# Side-chain substitutions in a nanobody directed at a WYL domain protein

A methionine on a β-strand, its flexible sulfur-bearing side chain within reach of a binder, marks the site studied here. It belongs to a WYL domain-containing protein from Pullulanibacillus, and the binder is a nanobody (VHH). All structures and binding outcomes are computed, not measured.

Target: MAIKKHVGDIIEMIYLDQHGDMSQRTIKVISQRGALLVAYCYTKQSIRTFSTDNILSWKLIKRATVAS

Starting design: QVQLVESGGGLVQAGGSLRLSCAASGRIDSTYAMGWFRQAQGKEREFVATIAWLGGPTYYTNSVKGRFTISRDDATNTVYLQMNSLKPEDTAIYYCAARRLSVLGRVSDPEKYAYWGQGTQVTVSS

Computed backbone of the complex, before any changes:
């Protein structure tokens, strides 16, 4: 399913990190360029970079509201 | 009821190649990641590789990176392990395993895998 993530979206995902850990992360999308997703990670309370290739599953929690 | 069936093991000289196959039943579907473990005589079962889906994320133990490639064919529900540049240290029984994508924790933790094959022997002679 190719549902796209937009800047400001809050998503919940299962992520496979470089150490082989599968973990659940709640993030707010800041930007995406190619396979790199920069987001605020609520779980770690910091900005982090994720590889979209390593997002095992995800669901939308809150769609970004575009301010007029 | 047999859920995972490995094949392709055998005897090969060091430097050689083998391709292992693991056919999965329909109960093991696209909500599962699939992987390979191995167990050498007298040692604990160790993680080799995992793949989430066709073309999806993979993870390899360090000792096989660059030599082994895991792949998956969704149409036939089969996972493969292409083993190149084989070394005597790769000698082991190789097990196919499956875990749900929703199960958290390390991919190297065998306790997170719900289904296991019976194994296929790979022997690498020097």

Numbering is sequential along each chain, not by an antibody scheme. Labels such as M22, the methionine above, always denote target residues, while binder residues are given by position. Initially, CDR2 meets H19, G20, D53, N54 and L56, and CDR3 runs along the strand from G20 to S23.

## Trial 1

In CDR3, L to K at position 104 replaces a leucine packed against I14 and S23, and R to K at 106 an arginine grazing G20 and D21. This binder is predicted to be looser than the starting design. No reliable pose emerges, though a charge beside nonpolar I14 is a plausible cost.

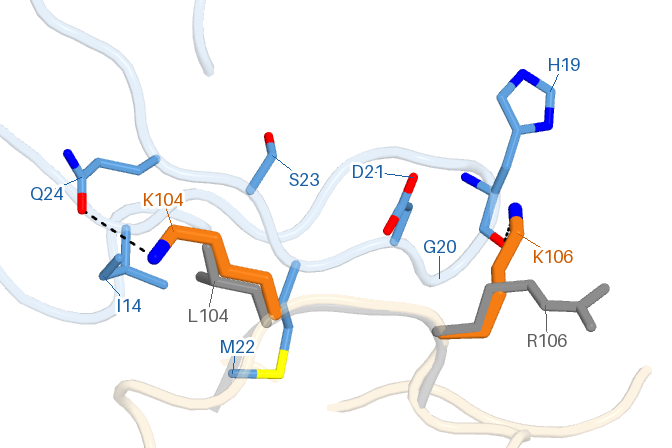
The lysine substitutions at 104 and 106 near I14, D21 and S23, with old side chains gray, new ones orange and target residues blue. Here and below, any dashes link polar atoms that lie close in one sampled model; the text follows the consensus of the predictions, so the two can differ.

## Trial 2

The substitutions are T to S at position 58, Y to R at 59, R to S at 106 and V to W at 107. Positions 58 and 106 make only light contacts, the tyrosine hydrogen-bonds to the H19 backbone, and the valine pairs backbones with G20 while touching M22. Against the starting design, predicted affinity drops sharply. The pose is uncertain, but disturbing two hydrogen-bonding positions may be responsible.

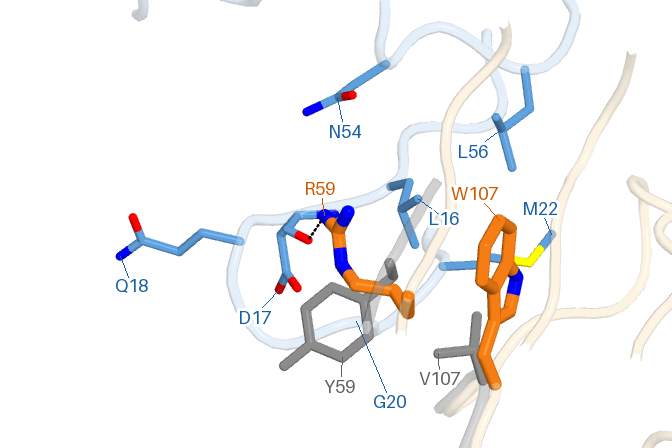
Y to R at 59 and V to W at 107, with L16, G20 and M22.

## Trial 3

A to L at position 33 enlarges a CDR1 residue that has no consistent target contact. In the model, this binder outperforms the starting design, and it is carried forward. The leucine brushes M22, while position 57 loses its packing on D53 and position 99 its packing on M22. Extra nonpolar cover for the methionine may help, though so light a contact hardly explains the gain.

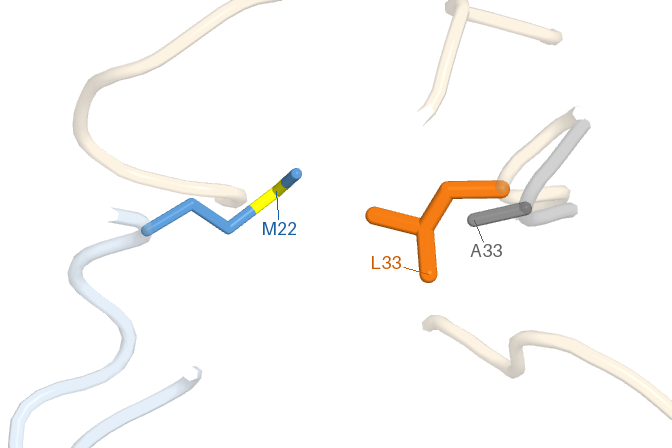
A to L at 33, beside M22.

## Trial 4

P to K at position 57 removes a proline resting on N54 and L56, and G to F at 105 a glycine whose backbone hydrogen-bonds to that of M22. With both, the complex is expected to be far less stable than with the best design so far. No dependable pose shows which is responsible.

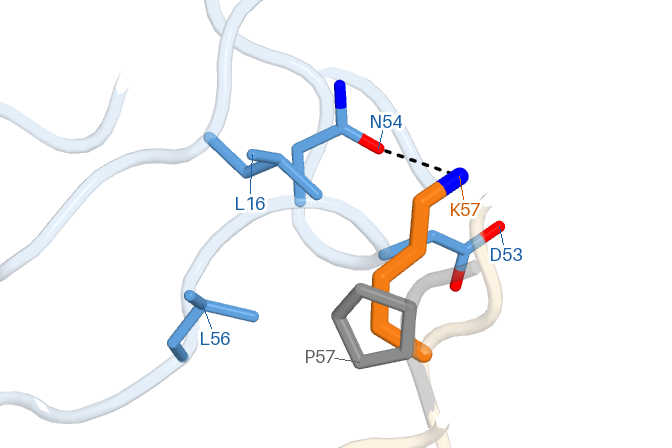
P to K at 57, near N54 and L56.

## Trial 5

This trial combines Y to W at position 59, R to A at 99, L to F at 101 and G to F at 105. The original residues respectively bond to H19, graze M22, pack on L56 and bond to M22. Predicted engagement with the target fades greatly. The binder cannot be placed reliably, and three larger aromatic side chains may crowd the interface.

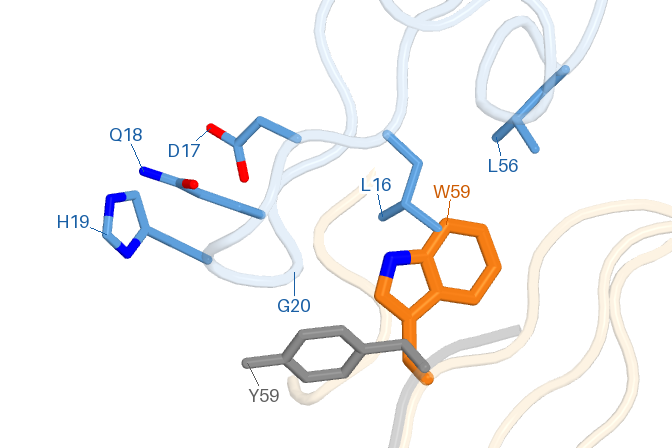
Y to W at 59 near H19 and G20, overlaid on the earlier design's pose.

## Trial 6

P to Y at position 57 alters the contact with N54 and L56, and V to I at 103 enlarges a residue skimming M22. The model indicates a weaker interface. The tyrosine adds L16 and D53 as neighbors and the isoleucine still only skims M22, so the contacts leave the loss unexplained.

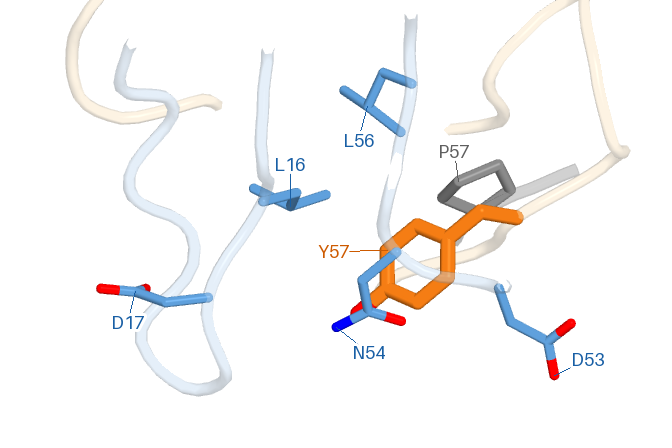
P to Y at 57, among L16, D53, N54 and L56.

## Trial 7

L to D at position 104 replaces a leucine now packed on I14, M22 and S23. The binder is predicted to be much looser than the best design so far. The aspartate keeps S23 and hydrogen-bonds to the Q24 backbone but leaves I14 and M22, while position 101 picks up I14. One hydrogen bond apparently cannot repay lost hydrophobic packing and a charge placed beside a nonpolar patch.

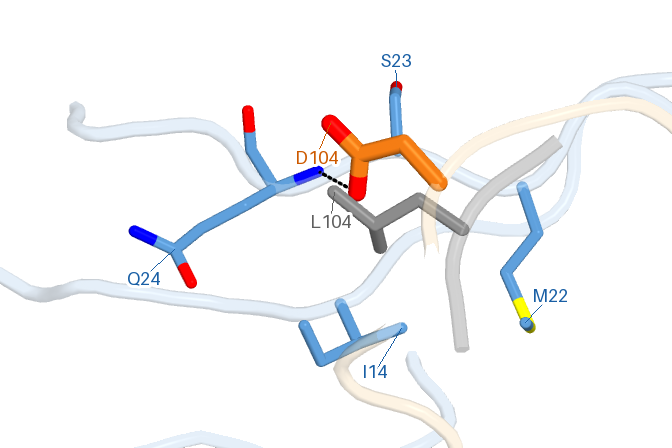
L to D at 104, with I14, M22, S23 and Q24.

## Trial 8

Y to M at position 59 and G to N at 105 change residues bonded to the backbones of H19 and M22, respectively. Relative to the best design so far, computed affinity falls. The asparagine preserves its backbone bond, and the methionine lies against L16, Q18 and G20. Lacking a hydroxyl, it loses the bond to H19, which probably contributes.

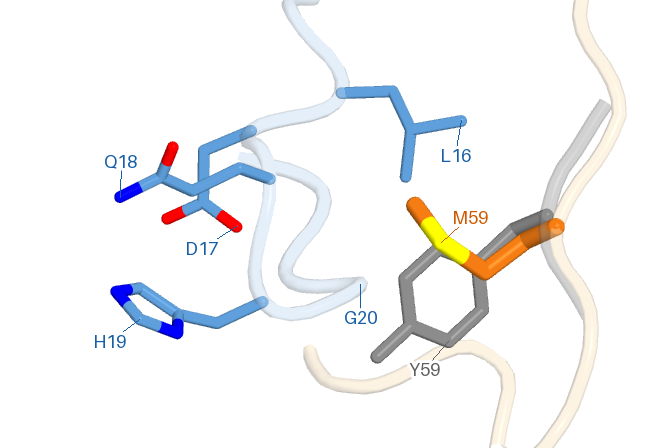
Y to M at 59, near L16, Q18, H19 and G20.

## Trial 9

T to V at position 58 changes a residue in slight contact with L16, and G to S at 105 adds a side chain opposite M22. This binder is predicted to underperform the best design so far. Both contacts persist and position 33 settles onto M22, but position 104 loses S23. Glycine may allow a loop shape that serine strains, although the valine could also matter.

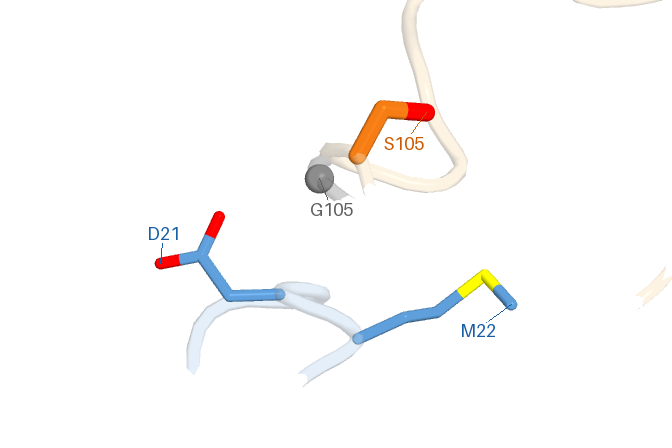
G to S at 105, beside D21 and M22.

## Trial 10

R to M at position 100 replaces a residue grazing M22, and G to Y at 105 the glycine bonded to it. The resulting complex is expected to be much less stable. No trustworthy pose is obtained, as in both earlier variants with a ring at 105, suggesting little room there.

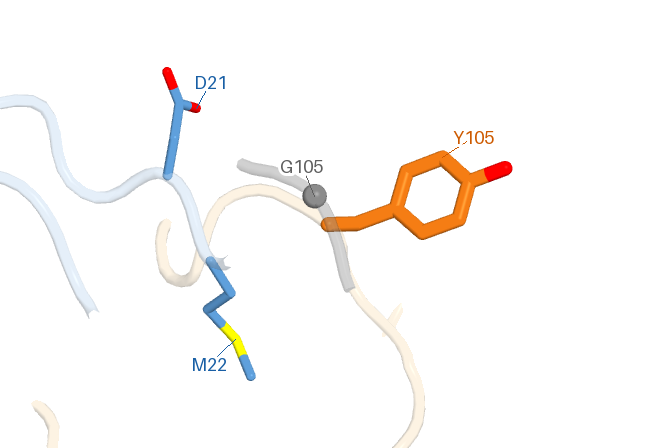
G to Y at 105, beside D21 and M22.

## Trial 11

R to S at position 100 shortens that same peripheral residue, and L to F at 104 places a ring where leucine covers I14, M22 and S23. Predicted engagement remains about steady, and neither substitution is kept. The phenylalanine holds I14 and S23 and trades M22 for Q24, while position 107 also loses M22. Gains and losses may cancel.

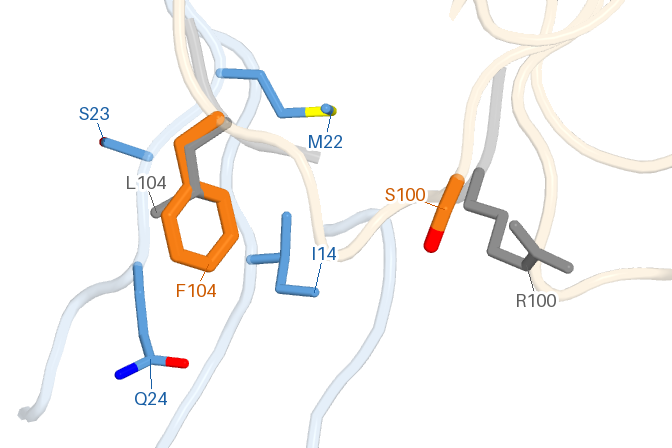
L to F at 104 and R to S at 100, with I14, M22, S23 and Q24.

## Trial 12

Y to D at position 59 removes the ring lying on H19 and G20, and G to A at 105 adds a methyl group opposite M22. The modelled interface weakens severely. The pose is unresolved, but aspartate is probably too short to reproduce the tyrosine's contacts, and the glycine is lost too.

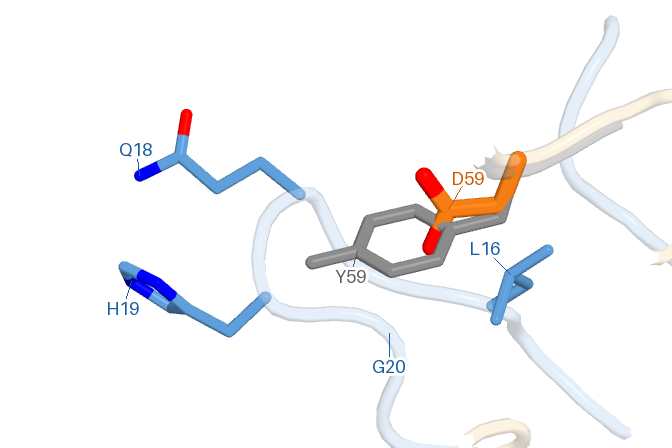
Y to D at 59 near H19 and G20, overlaid on the earlier design's pose.

## Trial 13

T to I at position 58 alters the light contact with L16, and V to E at 107 replaces the valine against G20 and M22. Binding is predicted to be far looser. No pose is reliable, though glutamate would plausibly be ill suited between nonpolar M22 and acidic D21.

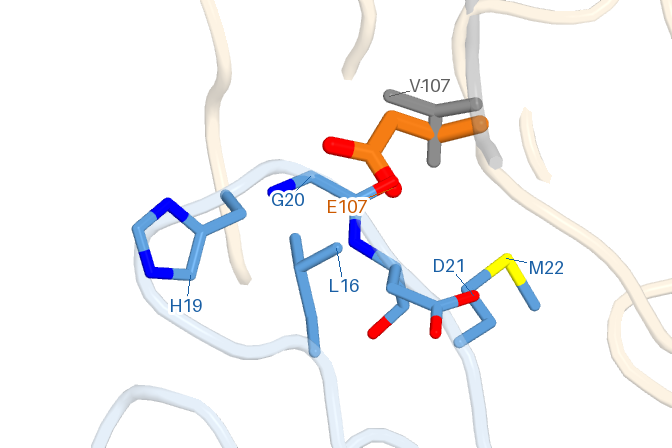
V to E at 107 near G20, D21 and M22, overlaid on the earlier design's pose.

## Trial 14

P to I at position 57 changes the residue on N54 and L56, and R to N at 106 removes an arginine now lying against D21. Computed affinity falls far below that of the best design so far. Without a credible pose the cause is unclear, but losing a positive charge near D21 is one candidate.

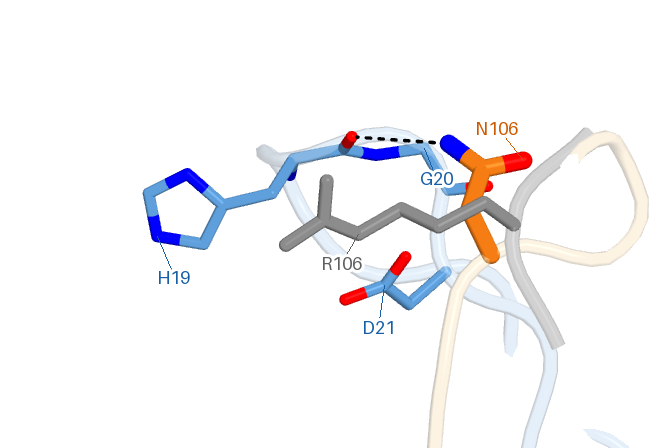
R to N at 106, near H19, G20 and D21.

## Trial 15

L to I at position 101 reshapes a residue packed on L56, and L to F at 104 changes the one covering I14, M22 and S23. This binder is predicted to outperform the best design so far, and both substitutions are carried forward. The isoleucine spans I14, M22 and L56, and the phenylalanine meets I14, S23 and Q24. Position 33 packs on M22 and position 106 bonds to the H19 backbone, though position 107 loses M22. Comparison with trial 11 suggests that isoleucine supplies nonpolar packing the ring leaves open, but neither substitution is tested alone.

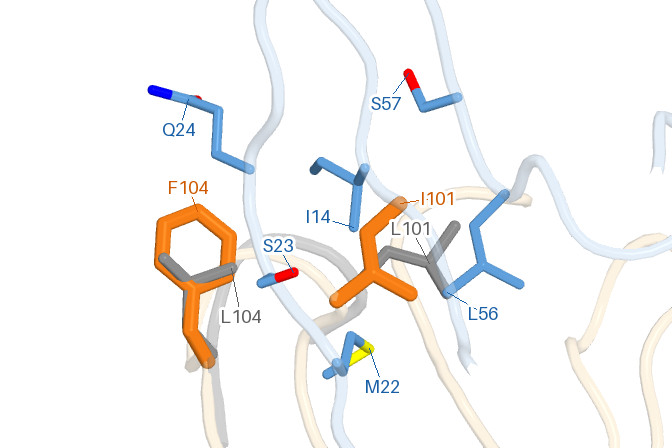
L to I at 101 and L to F at 104, with I14, M22, Q24 and L56.

## Trial 16

V to L at position 103 lengthens a residue that only skims M22. The complex is expected to be less stable than with the best design so far. The leucine makes no lasting contact, while position 57 gains L16 and position 106 forms a salt bridge with D21. These contacts do not explain the decline, and an effect on loop shape is possible.

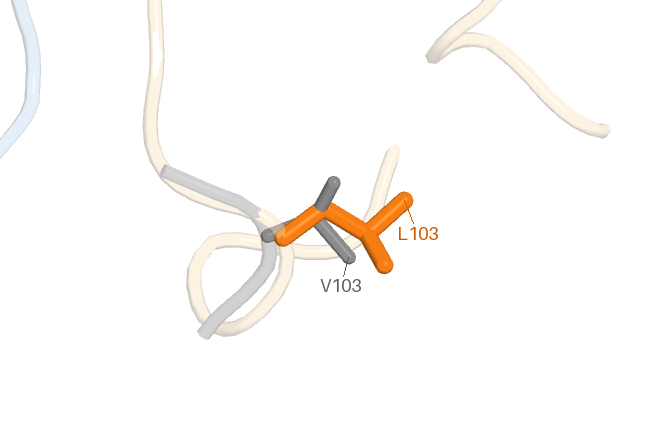
V to L at 103, with no target residue close enough to be drawn.

## Trial 17

M to I at position 34 and L to S at 54 change residues without regular target contacts. They accompany P to V at 57, where proline touches D53, N54 and L56, and R to K at 106, where arginine bonds to the H19 backbone. Predicted engagement intensifies, and all four are kept. Positions 34 and 54 still make no steady contact, the valine trades D53 for L16, and the lysine keeps its bond while packing on D21. Position 104 regains M22 and position 107 reaches L16. Fuller nonpolar packing is a likely reason, but no single substitution can be credited.

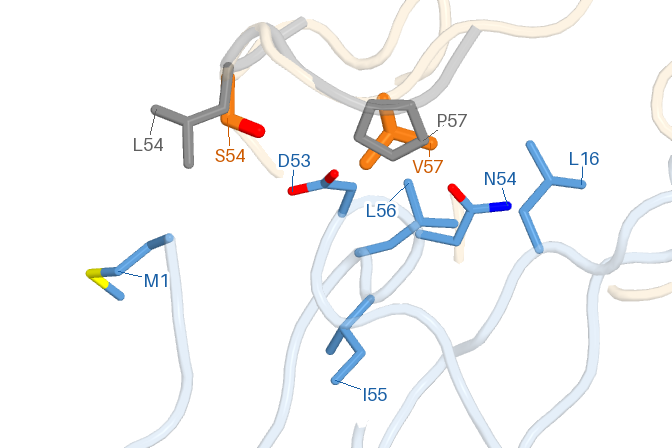
P to V at 57 and L to S at 54, with L16, D53, N54 and L56.

## What the target wants from a binder

The best design overall comes from trial 17 and is predicted to bind far better than the start, with a confidently modelled interface.

Final design: QVQLVESGGGLVQAGGSLRLSCAASGRIDSTYLIGWFRQAQGKEREFVATIAWSGGVTYYTNSVKGRFTISRDDATNTVYLQMNSLKPEDTAIYYCAARRISVFGKVSDPEKYAYWGQGTQVTVSS

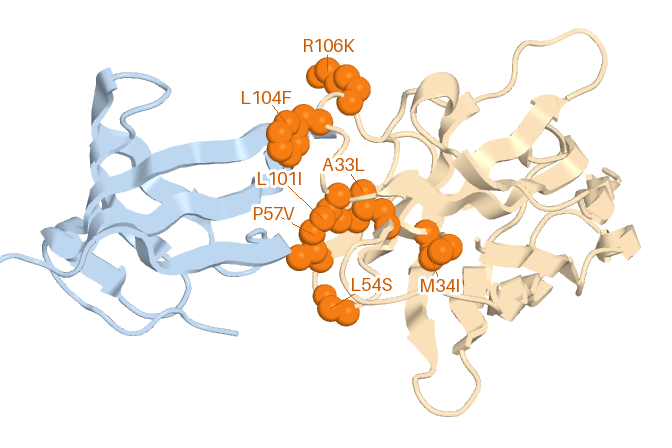
The final complex, with the target pale blue, the binder pale orange and side chains that differ from the start as orange spheres.

The predictions favor nonpolar cover over I14, L16, M22 and L56, supplied by leucine at binder position 33, valine at 57, isoleucine at 101 and phenylalanine at 104. They also favor backbone pairing with M22 and G20, through glycine at 105 and valine at 107. Tyrosine at 59 and a long basic residue at 106 both reach the H19 backbone, the latter beside acidic D21.

The clearest changes to avoid, each predicted to be unfavorable on its own, are aspartate at 104 and leucine at 103. Every variant replacing position 59, 105 or 107 also fares worse in the model, although always alongside other substitutions. Those residues are best retained, and charge is best kept away from the nonpolar patch around M22.